Biochemist: The target is an S24 family peptidase from Brevundimonas: MVAINRERLRQIIAEQNTSARAVSLAVSSNSTLVRDILTGKSKNARGDTMAKIAEHLGVAVEELMTGVDAPVVRTAPELVELPVRGEVRAGAWLLVEDEAPPAETRPAARDPRFPNAAQWLSVVRGDSMNALVRGGRPAGIYDGDYVHCVDAVDVGYLPRTGDVVEVERIRFQGRERELTLKQVEVTNDGILLWPRSLNPRWSHPLEYREEPAEDVEVRIRGWVIQSLRLF

The starting design is a 74-residue minibinder: MSELKFTPEEKEVIRKALKELGLPTSPTFVSYFAKLLEAQAEGLPGSIDPLSRGYMNEAYEAVQEYRARRAARR

Here is the predicted structure of the unmutated complex.
Amino acid sequence: MVAINRERLRQIIAEQNTSARAVSLAVSSNSTLVRDILTGKSKNARGDTMAKIAEHLGVAVEELMTGVDAPVVRTAPELVELPVRGEVRAGAWLLVEDEAPPAETRPAARDPRFPNAAQWLSVVRGDSMNALVRGGRPAGIYDGDYVHCVDAVDVGYLPRTGDVVEVERIRFQGRERELTLKQVEVTNDGILLWPRSLNPRWSHPLEYREEPAEDVEVRIRGWVIQSLRLF
Amino acid sequence: MSELKFTPEEKEVIRKALKELGLPTSPTFVSYFAKLLEAQAEGLPGSIDPLSRGYMNEAYEAVQEYRARRAARR
């Protein structure tokens, strides 16, 4: 009654800097073995095949299965004090020289995928993301919410359509900064950064550009991995 | 050693690698990706998102192969 955990297999292959082809050839003569498993062309693999894949990857075969009570105890994420780095507010340009380090922290579970990456909370101000939809479901982010960000450079963040990011705009040769939230759209022409708002004031995307346009530089600063709402 | 900034020819190698990986190939995306590679060029730290790490390894290897072939012609 156990099925293959394809997502976990895909994750382990990526974590070990290898490929489906390399793993397939290490455990069989069929170079597409693992690909066929991952794509669903092979609905079930033989138990000895999965054991060979697990042995090659250095993991327990149970990690590659679903619906099995694993004997491995996962350490629960510990709450840590993350800095409340500042506010994100569309249209609010602040002098960079006036920014002070935050004095406030809040307990949050550090994302265990990124133990050495900078992580922070930002406080949402205004209404630029109150109509956000993720995966076809309402996921609005409202005034007073917190967003949990990881540093985009630290984690090698690659933009994907649907992601929410913290966007920094810089103008007047670095003297002023705006911090906002945007939803990413990756197109054939580039990367668009959308507000998602019921307020028609916030209806136009930013274009991500390598070089400044009209003395405004646009940077993806953080990848938003969750939002937190206190009532 | 000089800065690890990629030449236009090397960015074309990156673009082709991204195409083979099924990733976007717009100039904006290629430049964004190349900047990540430049930041991480001596090895990907353990904090890198595992999916990104795989893509970056593939593209960096392609650039290193291009560089090796060009050096061999001298």
């Amino acid at each position: 009654m156990v099925a293959i955990n394809r997502e976990r297999l895909r994750q382990i292959i990526a974590e070990q800097n290898t490929s489906a082809r390399a793993v397939s050839l290490a455990v069989s003569s069929n170079s597409t073995l693992v690909r066929d498993i991952l794509t669903g062309k092979s609905k079930n693999a033989r138990g000895d095949t999965m054991a060979k894949i697990a042995e090659h990857l250095g993991v327990a075969v149970e990690e590659l299965m679903t619906g099995v009570d694993a004997p491995v105890v996962r350490t629960a994420p510990e709450l840590v004090e993350l800095p409340v780095r500042g506010e994100v507010r569309a249209g609010a340009w602040l002098l960079v020289e006036d920014e002070a380090p935050p004095a406030e922290t809040r307990p949050a579970a550090r994302d265990p995928r990124f133990p050495n990456a900078a992580q922070w909370l930002s406080v949402v101000r205004g209404d630029s993301m109150n109509a956000l939809v993720r995966g076809g479901r309402p996921a609005g982010i409202y005034d007073g919410d917190y967003v949990h960000c990881v540093d985009a450079v630290d984690v090698g963040y690659l933009p994907r359509t649907g992601d929410v990011v913290e966007v920094e705009r810089i103008r007047f040769q670095g003297r002023e900064r705006e911090l906002t939230l945007k939803q990413v759209e990756v197109t054939n022409d580039g990367i668009l950064l959308w507000p998602r708002s019921l307020n028609p004031r916030w209806s136009h995307p930013l274009e991500y550009r390598e070089e400044p346009a009209e003395d405004v530089e646009v940077r993806i600063r953080g990848w938003v991995i969750q939002s937190l709402r206190l009532f | 050693m000089s800065e690890l900034k990629f030449t236009p020819e090397e960015k074309e190698v990156i673009r082709k690698a991204l195409k083979e990986l099924g990733l976007p190939t717009s100039p904006t995306f290629v430049s964004y990706f190349a900047k990540l590679l430049e930041a991480q060029a001596e090895g990907l730290p353990g904090s890198i998102d595992p999916l990104s790490r795989g893509y970056m390894n593939e593209a960096y290897e392609a650039v290193q192969e291009y560089r090796a072939r060009r050096a061999a012609r001298r």

Where do they meet?

Structural biologist: The binder's second helix lies against target Leu158, Pro159, Ile191 and Tyr208, and the following loop reaches target Phe114, Asn116 and Val155. Every structure and binding verdict here is computed, not measured. Each variant is compared with the reference, the best design so far.

Biochemist: Binder Ser47 hydrogen-bonds to target Asn116, and binder Ile48 touches target Val155. Any binding benefit from serine 47 to isoleucine with isoleucine 48 to leucine?

Structural biologist: None; the pair is a predicted liability. Leu48 gains a backbone hydrogen bond with target Asp154, but Ile47 cannot replace serine's bond, which may explain the loss.

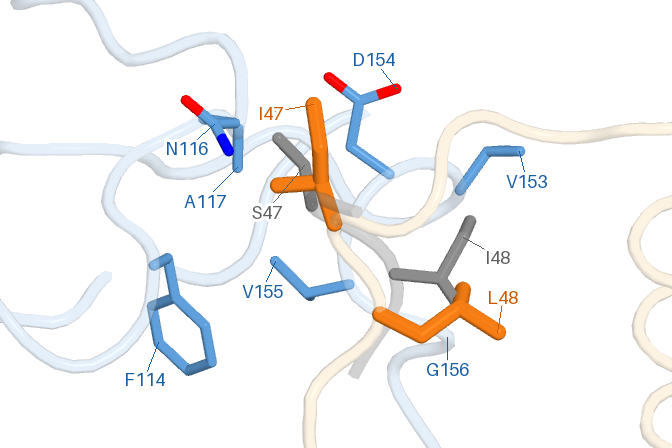
Substitutions to Ile47 and Leu48 near target Asn116 and Asp154, with old side chains gray, new ones orange and target residues blue. In every panel, a dashed line is a polar contact in that particular model; the description keeps to bonds found in a majority of the models.

Biochemist: Binder Leu36 touches target Gly156 and Leu158. Does leucine 36 to methionine, with serine 47 to aspartate, compromise recognition?

Structural biologist: No, predicted recognition improves, and this becomes the reference. Met36 contacts target Val153 and Gly156. Asp47 lies along target residues 114 to 117, bonding to the backbone of Asn116 and Ala117. Carboxylates suit backbone amides, though either substitution could be responsible.

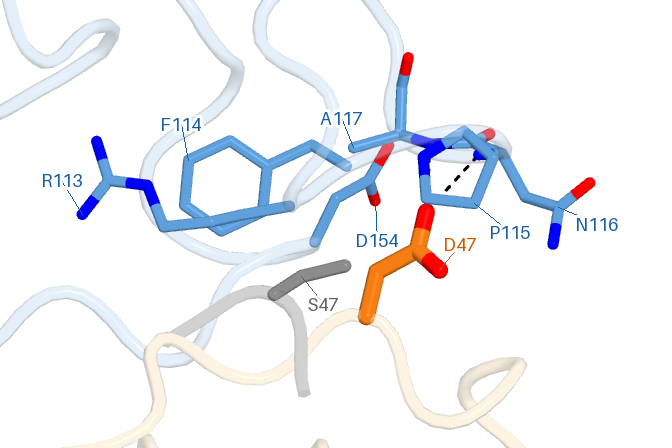
Serine 47 to aspartate beside target Phe114, Pro115, Asn116 and Ala117.

Biochemist: Binder Tyr32 touches target Leu158, Pro159 and Tyr208, binder Pro45 touches target Asn116, and binder Ala68 has no steady partner. With tyrosine 32 to histidine, proline 45 to leucine and alanine 68 to glutamate, is binding stronger or weaker?

Structural biologist: Much weaker, as modelled. His32 bonds to target Tyr208 but leaves Leu158, and Leu45 leaves target Asn116. Losing proline's rigidity may unsettle the loop, but that isn't isolated.

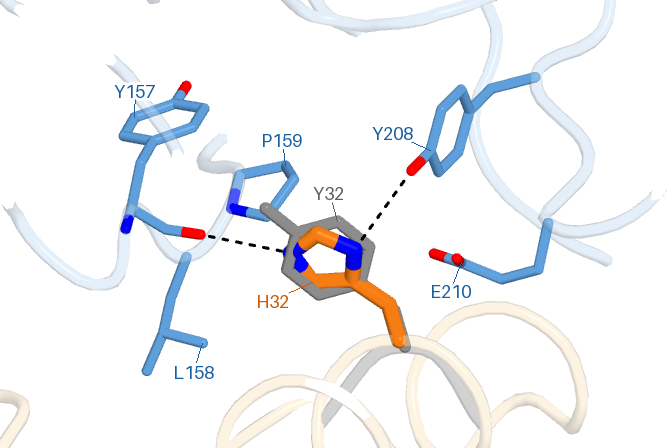
Tyrosine 32 to histidine near target Tyr157, Pro159 and Tyr208.

Biochemist: Binder Glu65 also lacks a steady partner. Would binding be better or worse after glutamate 65 to aspartate and alanine 68 to glutamate?

Structural biologist: Neither; it is predicted to be similar, so the reference stays. Asp65 forms a salt bridge with target Arg21, apparently worth little.

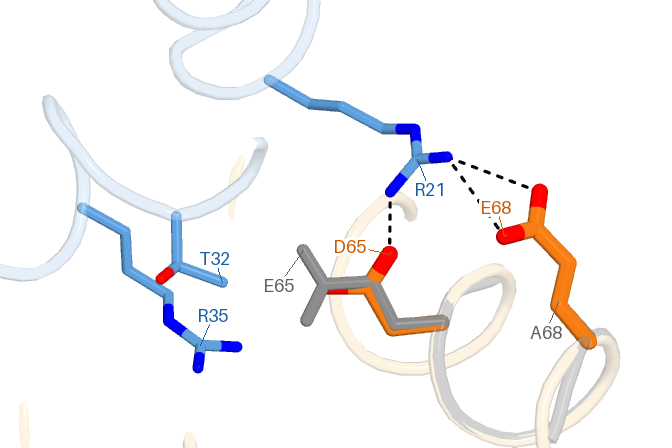
Substitutions to Asp65 and Glu68, with target Arg21 and Arg35.

Biochemist: Binder Phe29 touches target Val186 and Ile191; binder Asp49 pairs with target Arg113 and Arg160. Is the binder improved by phenylalanine 29 to tyrosine, aspartate 49 to leucine and alanine 68 to glutamate?

Structural biologist: It appears so in the prediction, and all three carry forward. The binder shifts, and Tyr29 bonds to target Pro159's backbone. Leu49 gives up the salt bridges and rests against target Phe114, Val155 and Trp223, a hydrophobic patch that plausibly prefers leucine. The credit can't be divided.

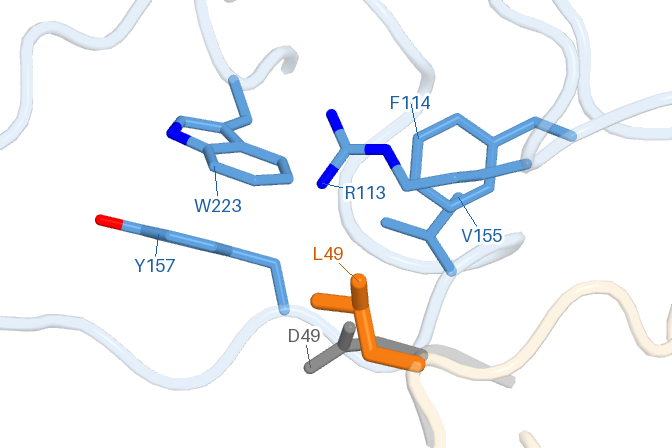
Aspartate 49 to leucine near target Phe114, Val155 and Trp223.

Biochemist: Binder Leu49 occupies that patch, and binder Tyr55 grazes target Val2, Gly47 and Leu158. True or false: leucine 49 to isoleucine with tyrosine 55 to arginine costs some binding.

Structural biologist: True, predicted binding is lost. Ile49 keeps the same partners and Arg55 grazes target Leu158, but the binder moves and its Ser31 loses a bond to target Glu210. The contacts don't clearly explain why.

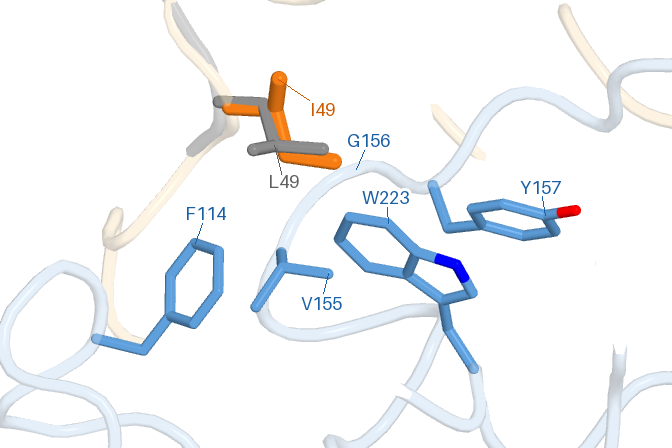
Leucine 49 to isoleucine near target Phe114 and Trp223.

Biochemist: Binder Asp47 holds target Asn116 and Ala117, beside that patch. Any benefit from aspartate 47 to serine with leucine 49 to proline?

Structural biologist: None; they are a large predicted liability. In a shifted pose, Ser47 makes no hydrogen bonds to the target. Pro49 loses target Trp223 and the backbone bond to Val155, perhaps because proline has no amide hydrogen.

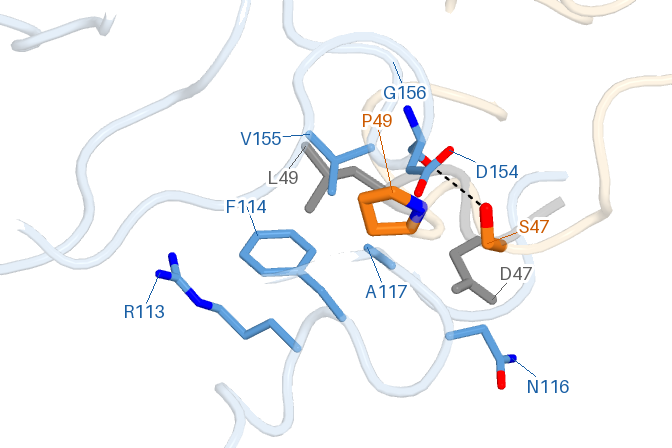
Substitutions to Ser47 and Pro49 near target Phe114, Asn116 and Val155.

Biochemist: Binder Thr28 touches target Ile191 and, like binder Tyr32, target Tyr208. Do threonine 28 to alanine and tyrosine 32 to histidine compromise recognition?

Structural biologist: No, modelled recognition improves, giving a new reference. Ala28 touches target Arg209. His32 keeps tyrosine's bond to target Tyr157's backbone and adds one to Tyr208. Smaller side chains may seat this helix better, and histidine's earlier poor showing probably reflects its context.

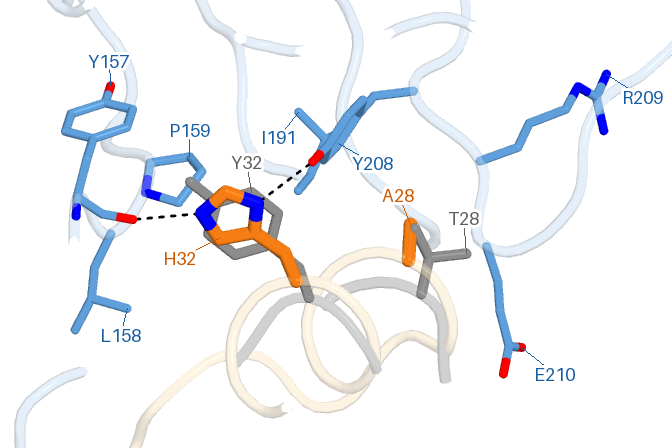
Substitutions to Ala28 and His32 near target Tyr157, Tyr208 and Arg209.

Biochemist: Binder Tyr29 rests on target Ile191, and binder Leu44 brushes target Val153. Pick the word for tyrosine 29 to lysine with leucine 44 to serine: stronger or weaker?

Structural biologist: Far weaker, by prediction. No reliable arrangement emerges, so contacts can't be read. Lysine's charge may suit that hydrophobic spot poorly.

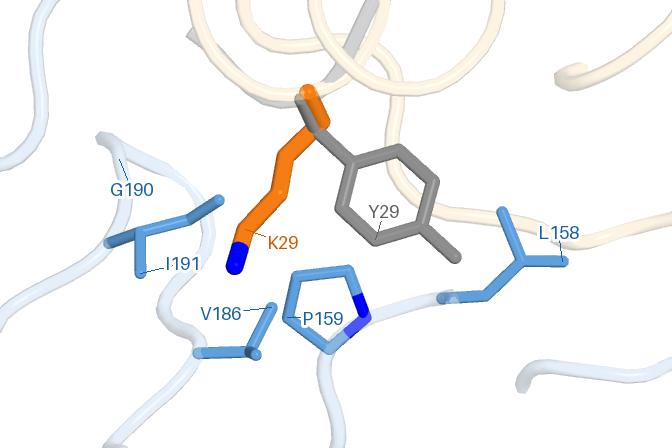
Tyrosine 29 to lysine, overlaid on the reference pose near target Val186 and Ile191.

Biochemist: Binder Ser26 touches target Asp189; binder Leu51 touches target Val2 and Met65. Better or worse after serine 26 to threonine and leucine 51 to alanine?

Structural biologist: Neither; expected binding is similar, and the reference stands. Thr26 adds target Gly190 while Ala51 loses its partners. Those contacts may be minor, or the changes may cancel.

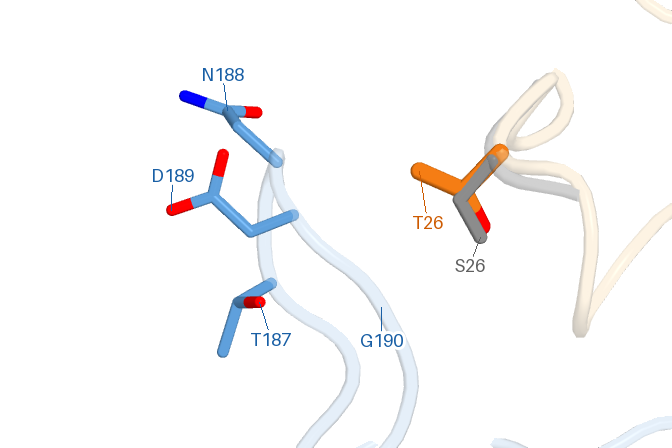
Serine 26 to threonine near target Asp189 and Gly190.

Biochemist: Binder Glu10 has no steady partner, and binder Ile48, next to the hydrogen-bonded Asp47, skims target Val155. Do glutamate 10 to aspartate, aspartate 47 to glycine and isoleucine 48 to leucine improve the binder?

Structural biologist: It appears not; predicted binding worsens sharply. The binder moves, and none of the new residues holds the target. Losing the carboxylate at 47 is the likeliest cause.

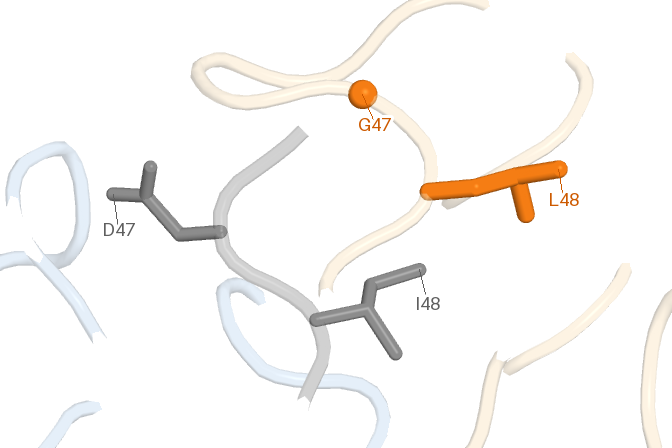
Aspartate 47 to glycine and isoleucine 48 to leucine in the binder.

Biochemist: Binder Gly22 shares a backbone bond with target Asp48, while positions 29 and 47 hold target Ile191 and Asn116. True or false: glycine 22 to histidine, tyrosine 29 to methionine and aspartate 47 to methionine cost binding.

Structural biologist: True, the computed loss is large, with no dependable placement. Methionine cannot reproduce aspartate's hydrogen bonds, though all three substitutions could contribute.

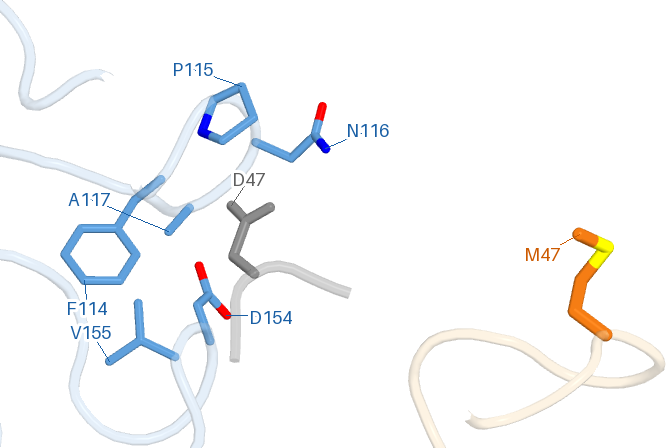
Aspartate 47 to methionine, overlaid on the reference pose near target Asn116 and Ala117.

Biochemist: Binder Leu49 now touches target Glu62, Phe114 and Trp223; binder Tyr55 skims target Gly47 and Leu158. Any benefit from leucine 49 to valine with tyrosine 55 to leucine?

Structural biologist: None; the predicted penalty is large. The pose changes, Leu55 only brushes target Leu158, and Val49 has no steady contact. Valine may be too short for the patch.

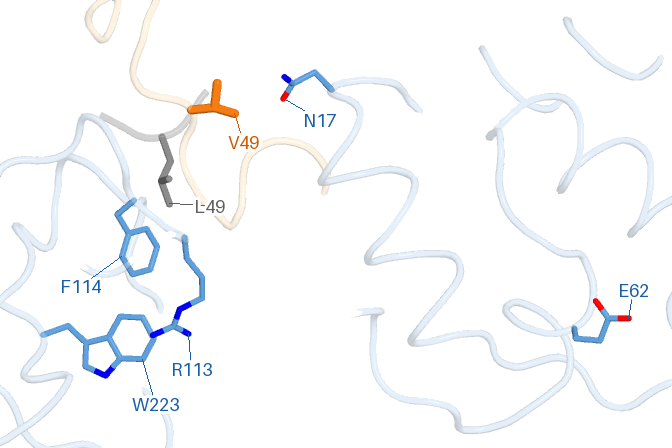
Leucine 49 to valine, with target Glu62, Phe114 and Trp223.

Biochemist: Binder Leu21 shares a backbone bond with target Gly47; binder Met56 touches target Gly156 and Leu158. Do leucine 21 to methionine and methionine 56 to phenylalanine compromise recognition?

Structural biologist: No, predicted recognition is about the same, and neither is kept. Phe56 covers the same residues. The backbone bonds from binder positions 21 and 22 disappear, suggesting they matter little.

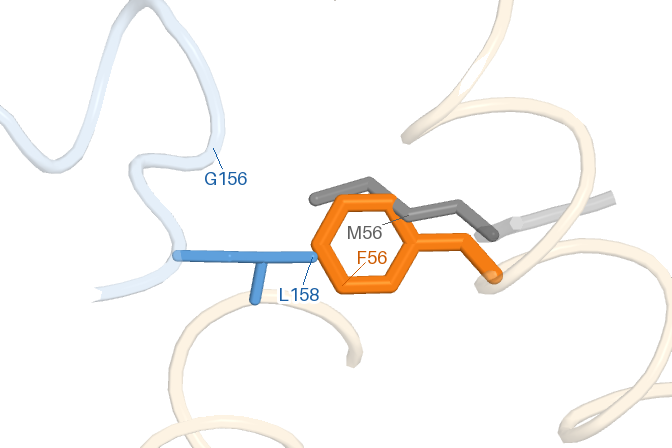
Methionine 56 to phenylalanine beside target Gly156 and Leu158.

Biochemist: Binder Lys19, Gly22 and Phe33 meet target Arg46 (lightly), Asp48 and Leu158, respectively. Stronger or weaker with lysine 19 to proline, glycine 22 to glutamine and phenylalanine 33 to methionine?

Structural biologist: Much weaker, as computed. Met33 still touches target Leu158, but the binder shifts, with Pro19 and Gln22 detached. Proline may disrupt the first helix, and the following turn may need glycine's flexibility.

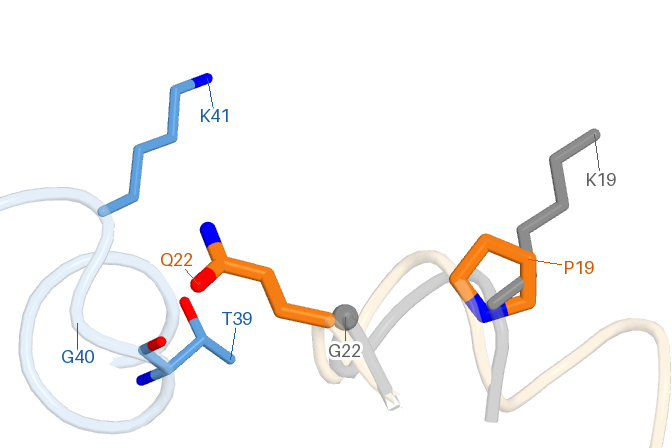
Substitutions to Pro19 and Gln22, with target Thr39, Gly40 and Lys41.

Biochemist: Binder Asp47 still holds target Asn116 and Ala117, and binder Leu51 meets target Val2 and Met65. Better or worse after aspartate 47 to phenylalanine and leucine 51 to isoleucine?

Structural biologist: Far worse, the prediction suggests. Both lose contact as the binder moves. Since alanine at 51 appears tolerated, suspicion falls on the bulky, nonpolar ring at 47.

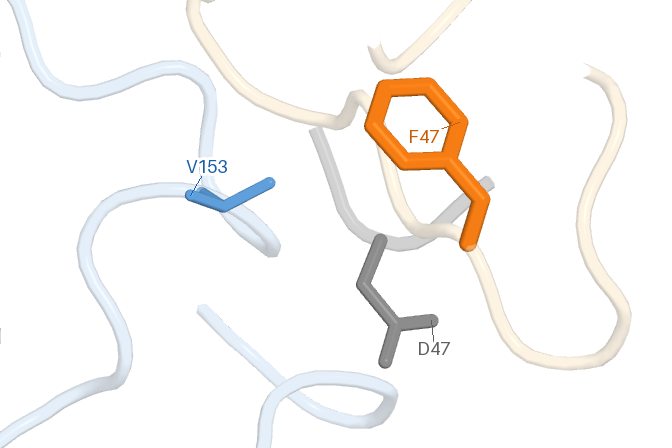
Aspartate 47 to phenylalanine, with target Val153.

Biochemist: Binder Leu21, Ile48 and Leu49 meet target Gly47, Val155 (lightly) and Phe114, respectively. Is the binder improved by leucine 21 to isoleucine, isoleucine 48 to leucine and leucine 49 to glutamine?

Structural biologist: It appears not; modelled binding worsens. In an altered pose, Ile21 detaches and Leu48 makes only glancing contacts. Gln49 bonds to the target backbone at Val155 and Leu158 but leaves Phe114, so polar bonds may not repay the lost hydrophobic contact.

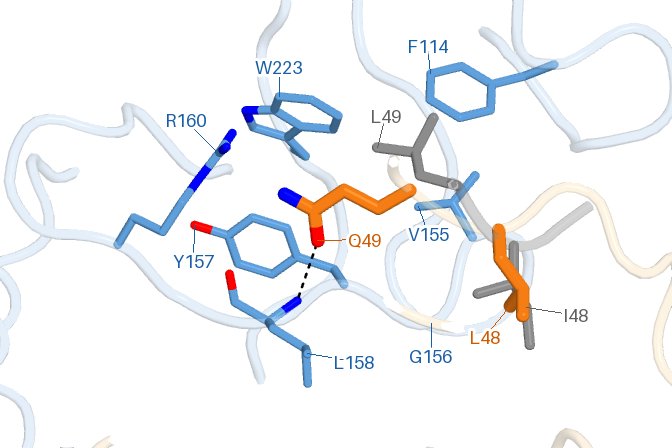
Substitutions to Leu48 and Gln49 near target Val155, Leu158 and Trp223.

Biochemist: Which design is best overall?

Structural biologist: The one carrying Ala28, Tyr29, His32, Met36, Asp47, Leu49 and Glu68. It has a confidently modelled interface and is predicted to bind far better than the start: MSELKFTPEEKEVIRKALKELGLPTSPAYVSHFAKMLEAQAEGLPGDILPLSRGYMNEAYEAVQEYRERRAARR

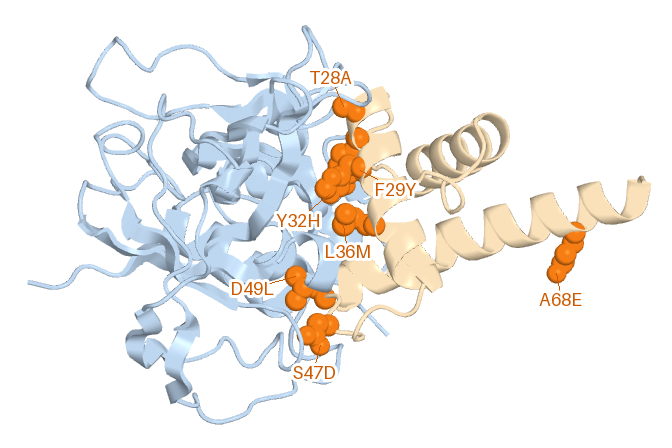
The final complex, with the target pale blue, the binder pale orange and substituted side chains as orange spheres.

Biochemist: What does this target want from a binder?

Structural biologist: The substitutions come in groups, so individual preferences are inferences. In the binder's loop, the predictions favor aspartate at 47, bonding to the target backbone at Asn116 and Ala117, and leucine at 49 against target Phe114 and Trp223. Along the second helix, they favor a small residue at 28, an aromatic at 29 over target Ile191, histidine at 32 bonding to target Tyr157 and Tyr208, and hydrophobic side chains at 33 and 36.

Binder positions 26, 56 and 65 look more forgiving. The predictions argue against replacing Asp47, putting beta-branched residues, proline or polar side chains at 49, placing lysine at 29, or introducing proline into the first helix.